The target is a cysteine methyltransferase from Lichenicoccus roseus: MRFLPQLSLHGPFGSLTVSEEDEGLVALDWGWGGDQQQTDLLRRAREQLHAYFDRELREFDLPLAPQGSAFQRAAWRAFGSVAFGSTCTCLELGSRCGIDPRALGRARSLNPLPILIPSHRLVGPRRPRAFIPEGTADTARFLIDLERNP

The starting design is a 91-residue minibinder: MKEELEIRERLEKKAEEFMRELEKEFNGEVVIEDIDYDPDSISYFFKLINKETGEIRFVRLTVFIDEKGKISATIRILGDGDITFQRVRLE

Predicted complex (target, then binder):
Amino acid sequence: MRFLPQLSLHGPFGSLTVSEEDEGLVALDWGWGGDQQQTDLLRRAREQLHAYFDRELREFDLPLAPQGSAFQRAAWRAFGSVAFGSTCTCLELGSRCGIDPRALGRARSLNPLPILIPSHRLVGPRRPRAFIPEGTADTARFLIDLERNP
Amino acid sequence: MKEELEIRERLEKKAEEFMRELEKEFNGEVVIEDIDYDPDSISYFFKLINKETGEIRFVRLTVFIDEKGKISATIRILGDGDITFQRVRLE
């Protein structure tokens, strides 16, 4: 196994690490990465994430390349349709996009690029997974509050 | 229908092979905690427990049919203060 190019940054609820492959962002993870590489793309991602947390940016301008099945990628694209400062349920988004709401719920928990793909804007019950801390209800609530109090 | 079962079986086989490789690399035992099924992917949530020390790493492994129709995986490992994300071609 090899590390992809990645870069870590400090956020308001701990460290974040972004990773790239083939000039697209493929992952955002909670925590500090094992190595650091400043590519132009990763530096831009860090700058935009800092601006977002500082309430200076509402829309990211970054090439996202989330890796997953066609079904998962369709779900993640649908999450992107929920505007900054807005929320909806998986039921509502599923009805609008013709996607099974249960599949949206699973895709929400499997989002490889949280924050950048705004799955936090999908409200409703989350399946608890006690040993996986990132992407929790508390993190989603923080992000929703941030967007509603720019 | 027959293709859907064949796809799941292929994904399961590759995931099991990959988990056995992780056991060797980390001198560990995989203990599966949960599995999510989708039509073209399977996500495994498991502990990887070091056989000598008992150290636990939490792993999320998703095996899926990629945009080229091949089997790929993404993996996230937590446990020693570092995060590892990797994409792996399994086919």
């Amino acid at each position: 196994m090899r590390f992809l190019p990645q870069l870590s940054l400090h956020g308001p609820f701990g460290s974040l690490t972004v990773s790239e492959e083939d000039e697209g962002l493929v992952a955002l993870d909670w925590g500090w990465g094992g190595d650091q590489q400043q590519t132009d793309l990763l530096r831009r991602a860090r700058e935009q994430l800092h601006a977002y947390f500082d309430r200076e940016l509402r829309e990211f301008d970054l090439p996202l390349a989330p890796q997953g099945s066609a079904f998962q990628r369709a779900a993640w694209r649908a999450f992107g349709s929920v505007a900054f400062g807005s929320t909806c349920t998986c039921l509502e988004l599923g009805s609008r996009c013709g996607i099974d709401p249960r599949a949206l719920g699973r895709a929400r928990s499997l989002n490889p690029l949280p924050i950048l793909i705004p799955s936090h804007r999908l409200v409703g019950p989350r399946r608890p997974r006690a040993f996986i801390p990132e992407g929790t209800a508390d993190t989603a609530r923080f992000l929703i509050d941030l967007e509603r109090n720019p | 229908m027959k293709e859907e079962l064949e796809i799941r079986e292929r994904l399961e086989k590759k995931a099991e092979e990959f988990m056995r490789e992780l056991e060797k690399e980390f001198n560990g035992e995989v203990v599966i905690e949960d599995i999510d099924y989708d039509p073209d992917s399977i996500s495994y949530f498991f502990k990887l427990i070091n056989k000598e020390t008992g150290e636990i790493r939490f792993v999320r492994l998703t095996v899926f049919i990629d945009e080229k129709g091949k089997i790929s995986a993404t993996i996230r490992i937590l446990g020693d203060g570092d995060i590892t994300f990797q994409r792996v071609r399994l086919e």

The target's site combines a strand surface (Val26, Ala27, Asp29), a loop at Gln67 to Ser69, and a patch around Arg106, Leu110 and Phe131. The binder meets it mainly with its five strands. All structures here are models, so every effect on binding is a prediction. Each design is compared with the reference, the best design so far, and every substitution is in the binder.

## Design 1

Leucine in place of Phe45, with histidine in place of Arg76, is expected to hurt greatly. In the reference, Phe45 rests against the target's Leu110, Arg129, Phe131 and Ile132, while Arg76 forms a salt bridge with its Asp29. The variant has no reliable pose, and either substitution could be responsible.

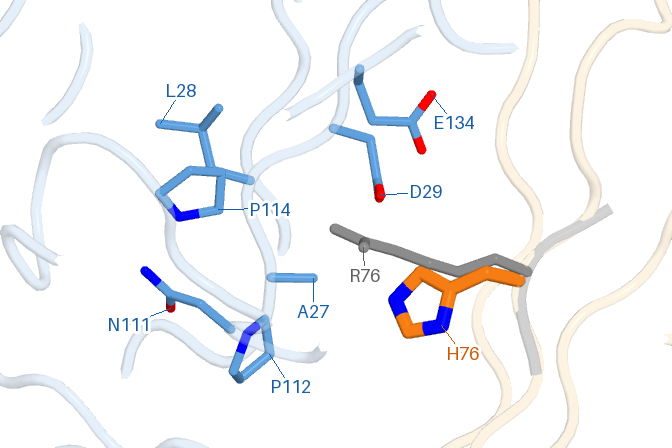
Histidine in place of Arg76, overlaid on the reference pose near Asp29 and Pro112, with the old side chain gray, the new one orange and target residues blue. Each close-up shows one of several predicted models, with close polar atoms joined by dashes; the text goes by what most predictions agree on, which may be fewer bonds.

## Design 2

Alanine in place of Glu25 and arginine in place of Glu33 are expected to reduce affinity sharply. Position 25, on the helix, only grazes the target either way. Arg33 reaches the target's Phe131, but the pose shifts, and binder Arg60 loses its hydrogen bond to the backbone of target Ser109.

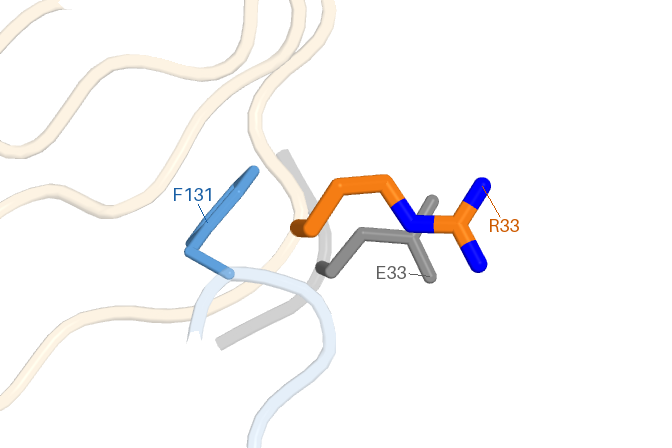
Arginine in place of Glu33, beside target Phe131.

## Design 3

Valine in place of Arg76 leaves the score essentially unchanged. The short, neutral side chain gives up the salt bridge to target Asp29, suggesting that this charge pair is dispensable.

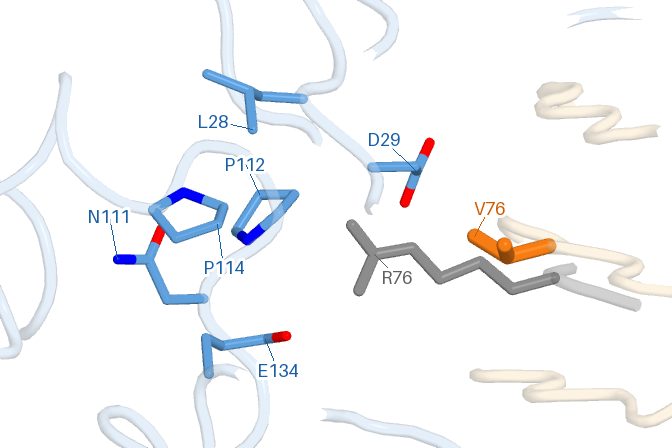
Valine in place of Arg76, near target Asp29 and Pro112.

## Design 4

Histidine in place of Arg87, on strand 5, is expected to help. A hydrogen bond replaces the salt bridge to target Glu21, while packing and hydrogen bonding with target Gln67 persist. The contacts do not make the gain obvious, though a less flexible side chain may cost less to hold still. This becomes the reference.

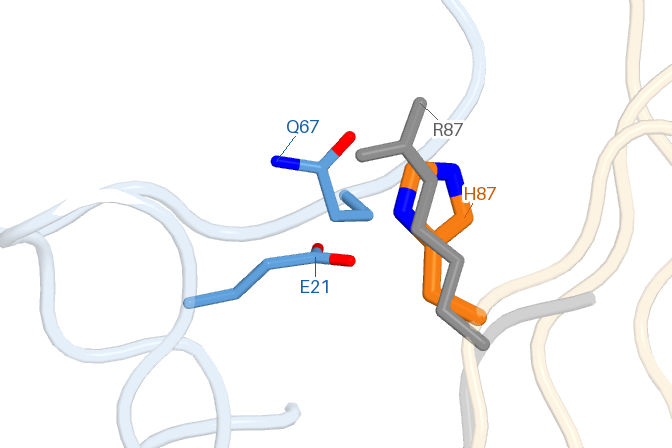
Histidine in place of Arg87, with target Glu21 and Gln67.

## Design 5

With histidine in place of Phe58 and valine in place of Ile71, the design is expected to be a weaker binder. Phe58 lies against target Phe131, whereas the more polar histidine makes no lasting contact. Position 71 stays off the interface, but an indirect effect remains possible.

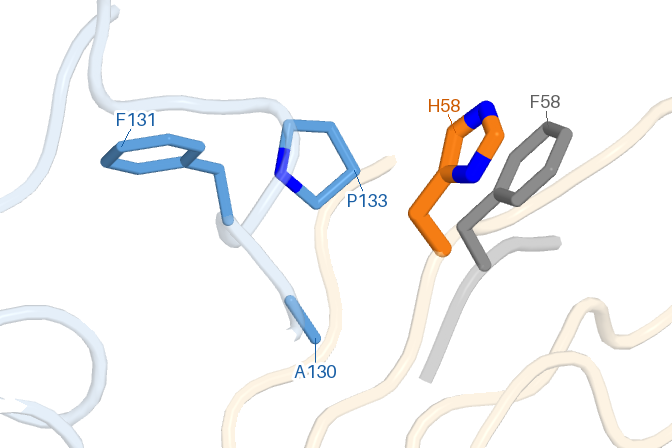
Histidine in place of Phe58, near target Phe131 and Pro133.

## Design 6

Serine in place of Thr84 is inferior by the score. Both residues merely brush target Phe3, yet binder His87 loses its hydrogen bond to target Glu21. Threonine's branched side chain favors strands, so it may steady strand 5.

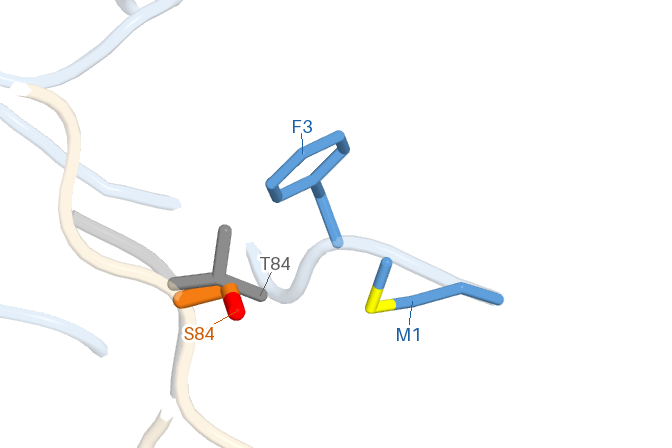
Serine in place of Thr84, near target Met1 and Phe3.

## Design 7

Arginine in place of Ser41 is expected to hurt badly. The serine, on strand 2, sits close to the target's Ser69 and Gln72. The variant finds no dependable pose, perhaps because a long, charged side chain cannot fit there.

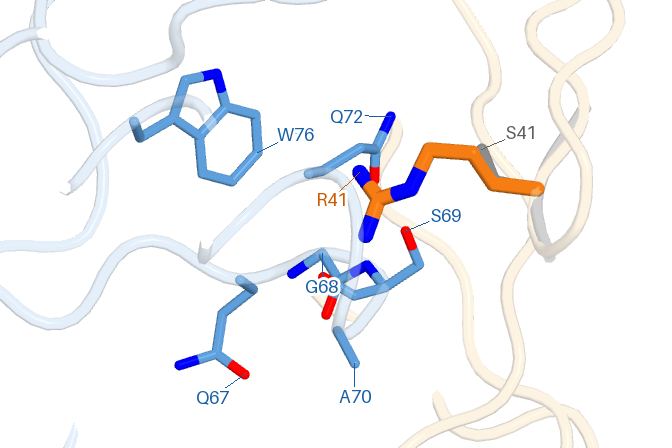
Arginine in place of Ser41, overlaid on the reference pose near target Ser69 and Gln72.

## Design 8

Tyrosine in place of Phe64 and aspartate in place of Glu67 are expected to make little difference. The ring still covers the target's Gly68 and Ser69, though it leaves Gln67. The shorter acid keeps the salt bridge to target Arg73.

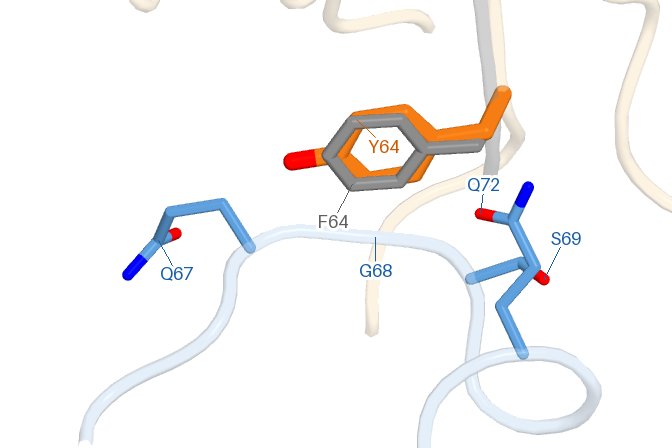
Tyrosine in place of Phe64, beside target Gln67, Gly68 and Ser69.

## Design 9

Alanine in place of Phe45, plus arginine in place of Leu78, gives a design expected to be a far weaker binder. Position 45 loses the target's Leu110 and Arg129, touching Phe131 instead, and position 78 moves from target Phe131 to Ile132. The pose shifts. Removing a ring and adding a charge could each disrupt this largely hydrophobic patch.

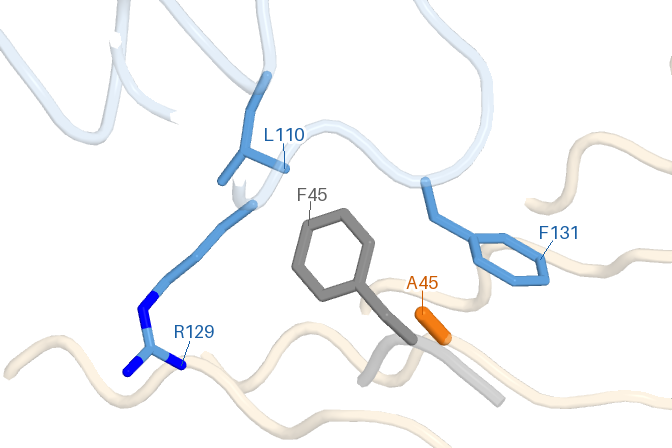
Alanine in place of Phe45, with target Leu110, Arg129 and Phe131.

## Design 10

Phenylalanine in place of Ile83 is expected to reduce affinity substantially. From its loop, isoleucine nestles against the target's Thr17 and Asp29, but the ring only skims Trp32. Binder Phe85 also loses the target's Leu4, Val26 and Ala27, suggesting that the extra bulk displaces the neighboring strand.

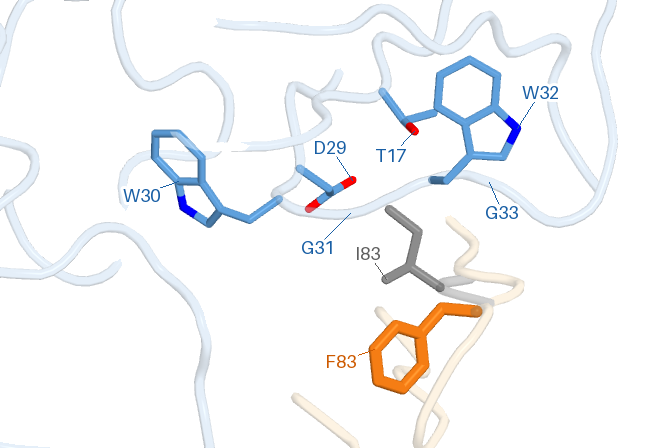
Phenylalanine in place of Ile83, near target Thr17, Asp29 and Trp32.

## Design 11

Alanine in place of Ser41 is expected to hurt. Both make only slight contact with the target's Ser69 and Gln72. Crowding is unlikely with alanine, so the hydroxyl may matter: it hydrogen-bonds to Gln72 in the starting model.

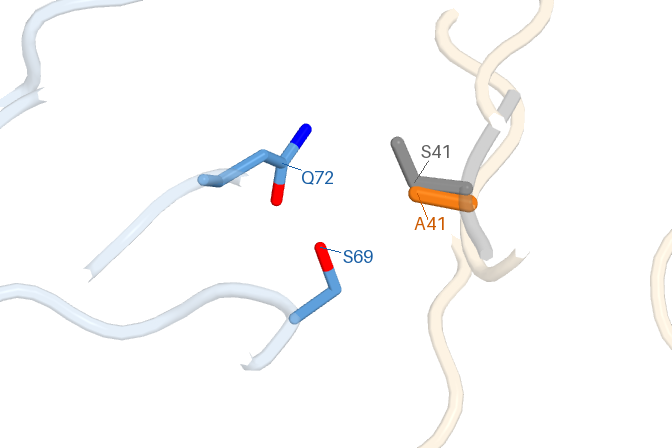
Alanine in place of Ser41, beside target Ser69 and Gln72.

## Design 12

Isoleucine in place of Asp36, histidine in place of Phe58 and tyrosine in place of Phe64 are together expected to enhance affinity. Position 36, on strand 1, gives up salt bridges to the target's Arg127 and Arg129, keeps its packing against Arg106 and adds Leu110. His58 loosens contact with target Phe131, and Tyr64 preserves the old ring's contacts. The added hydrophobic packing is a plausible cause, though no design isolates it. All three enter the reference.

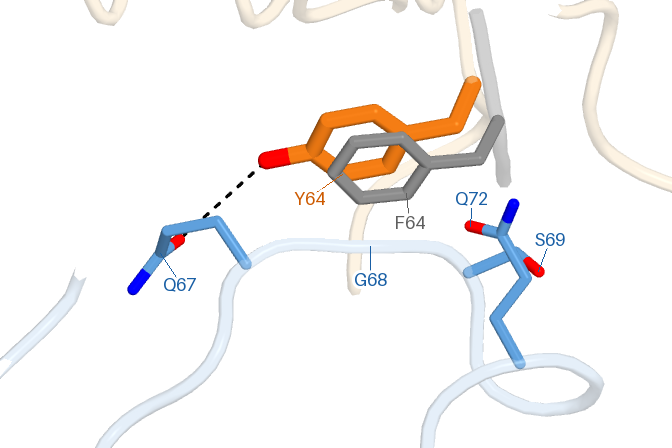
Tyrosine in place of Phe64, with target Gln67, Gly68 and Ser69.

## Design 13

A design with glutamine in place of both Arg60 and Tyr64, and alanine in place of Gly81, is markedly inferior by the score. Position 60 loses target Leu110 and the hydrogen bond to the Ser109 backbone, position 64 loses target Gln67, and position 81 drifts from target Gly31 and Trp32. Any of these losses could contribute.

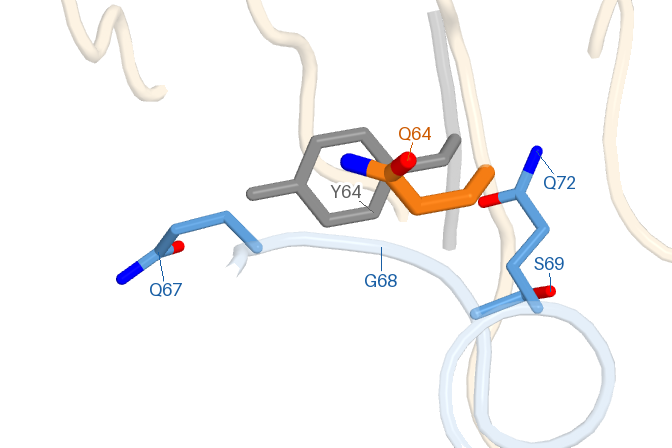
Glutamine in place of Tyr64, near target Gln67, Gly68 and Ser69.

## Design 14

Histidine in place of Arg76 and valine in place of Ile83 are expected to help. His76 exchanges the salt bridge to target Asp29 for a hydrogen bond and still packs against Asp29, Pro112 and Phe131. The smaller Val83 loses target Trp30, keeps the backbone pairing with Trp32 and adds a backbone hydrogen bond to Gln6. The pair joins the reference. Since histidine is tolerated here, Leu45 looks the likelier problem in design 1.

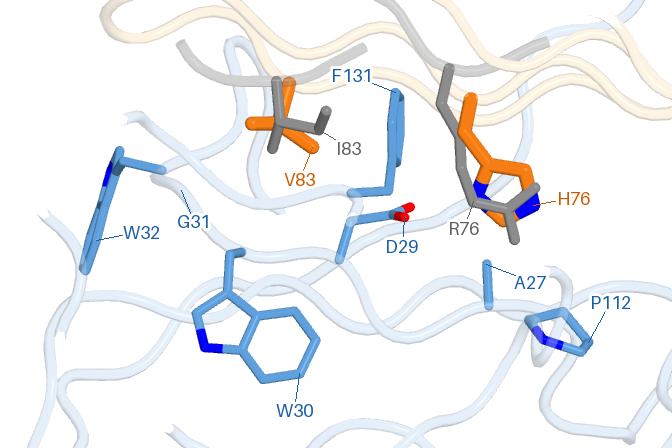
Valine in place of Ile83 and histidine in place of Arg76, around target Asp29, Trp32 and Pro112.

## Design 15

Serine in place of Thr84, now with isoleucine in place of Val88, is expected to hurt considerably. Ile88 gains packing against the target's Met1 and Phe3, but binder Asp82 loses its backbone hydrogen bond to target Trp32, and binder His76 stops packing against target Asp29. Serine alone is unfavorable in design 6, so it probably contributes.

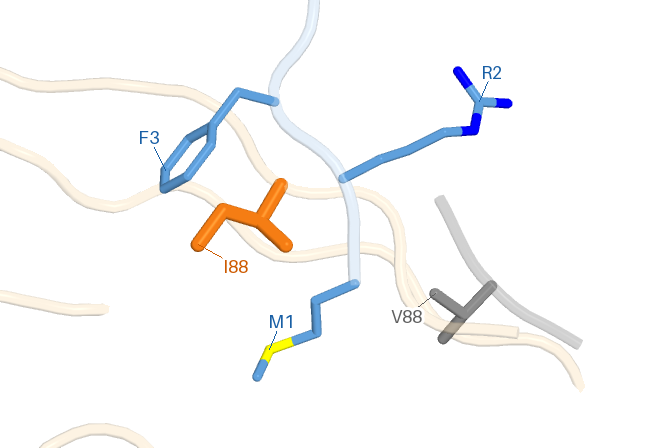
Isoleucine in place of Val88, with the old binder overlaid on the new pose near target Met1 and Phe3.

## Design 16

Leucine in place of Asp82 and alanine in place of Gln86 score about level with the reference. Position 82 trades its backbone hydrogen bond to target Trp32 for packing against Gly34. Alanine still reaches target Met1, so glutamine's length seems unnecessary.

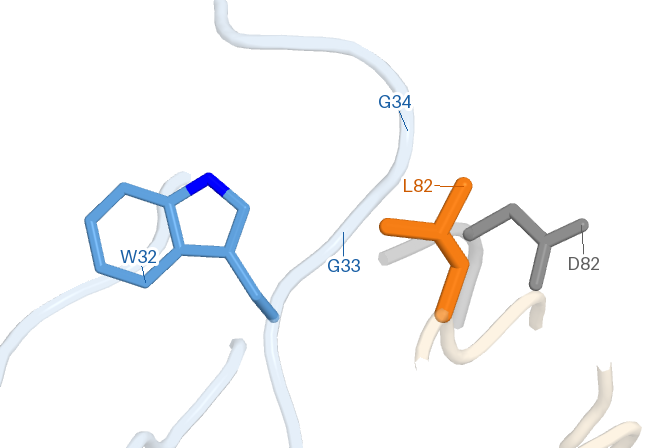
Leucine in place of Asp82, near target Trp32 and Gly34.

## Design 17

On its own, leucine in place of Asp82 is expected to leave affinity much the same. It lies against the target's Trp32 and Gly34, but this gain may be offset by lost backbone hydrogen bonds, its own to Trp32 and binder Val83's to target Gln6.

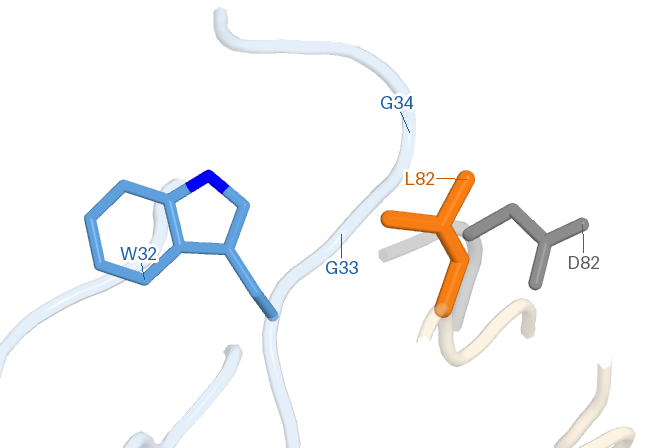
Leucine in place of Asp82, beside target Trp32, Gly33 and Gly34.

## Design 18

Lysine in place of Glu25, leucine in place of Asp82 and alanine in place of Gln86 are expected neither to help nor to hurt. Lys25 newly touches target Met1, while the other two behave as in design 16. Extra contact with the target's N-terminus appears to add little.

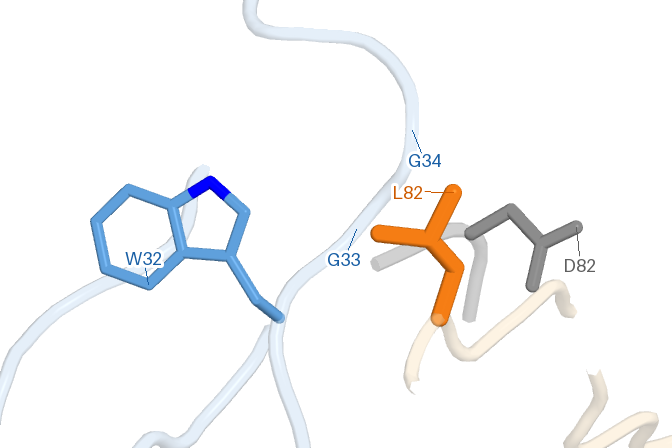
Leucine in place of Asp82, with target Trp32 to Gly34.

## What the predictions favor

Design 14 is the best overall. It carries Ile36, His58, Tyr64, His76, Val83 and His87, has a confidently modeled interface, and is expected to be a much stronger binder than the start.

Its sequence is: MKEELEIRERLEKKAEEFMRELEKEFNGEVVIEDIIYDPDSISYFFKLINKETGEIRHVRLTVYIDEKGKISATIHILGDGDVTFQHVRLE

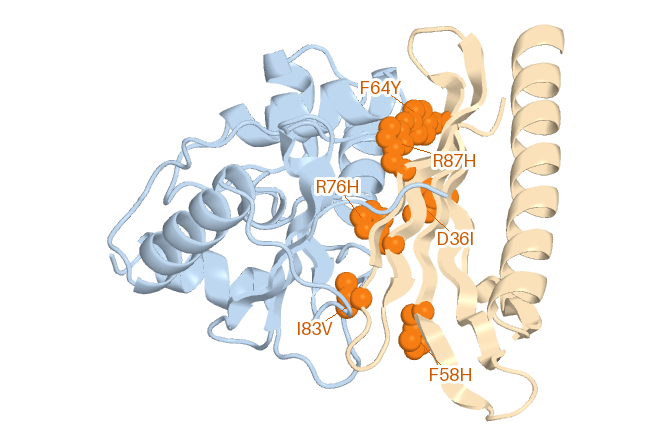
The final complex, with the target pale blue, the binder pale orange and side chains that differ from the start as orange spheres.

The predictions favor covering the target's Leu110 and Phe131 patch with hydrophobic side chains, here binder Ile36, Phe45 and Leu78, while binder Arg60 hydrogen-bonds to the nearby backbone. Binder Phe85 covers target Val26 and Ala27, and an aromatic ring at position 64 suits target Gly68 and Ser69. Histidines at 76 and 87 suit the target's Asp29 and Glu21, with no apparent need for salt bridges.

They also favor a small hydroxyl-bearing residue at binder position 41, a compact branched one at 83 and threonine at 84. Positions 82 and 86 look tolerant. Avoid bulk at 41 or 83, and be wary of shrinking Phe45 or Arg60, although those two are only ever changed alongside other residues.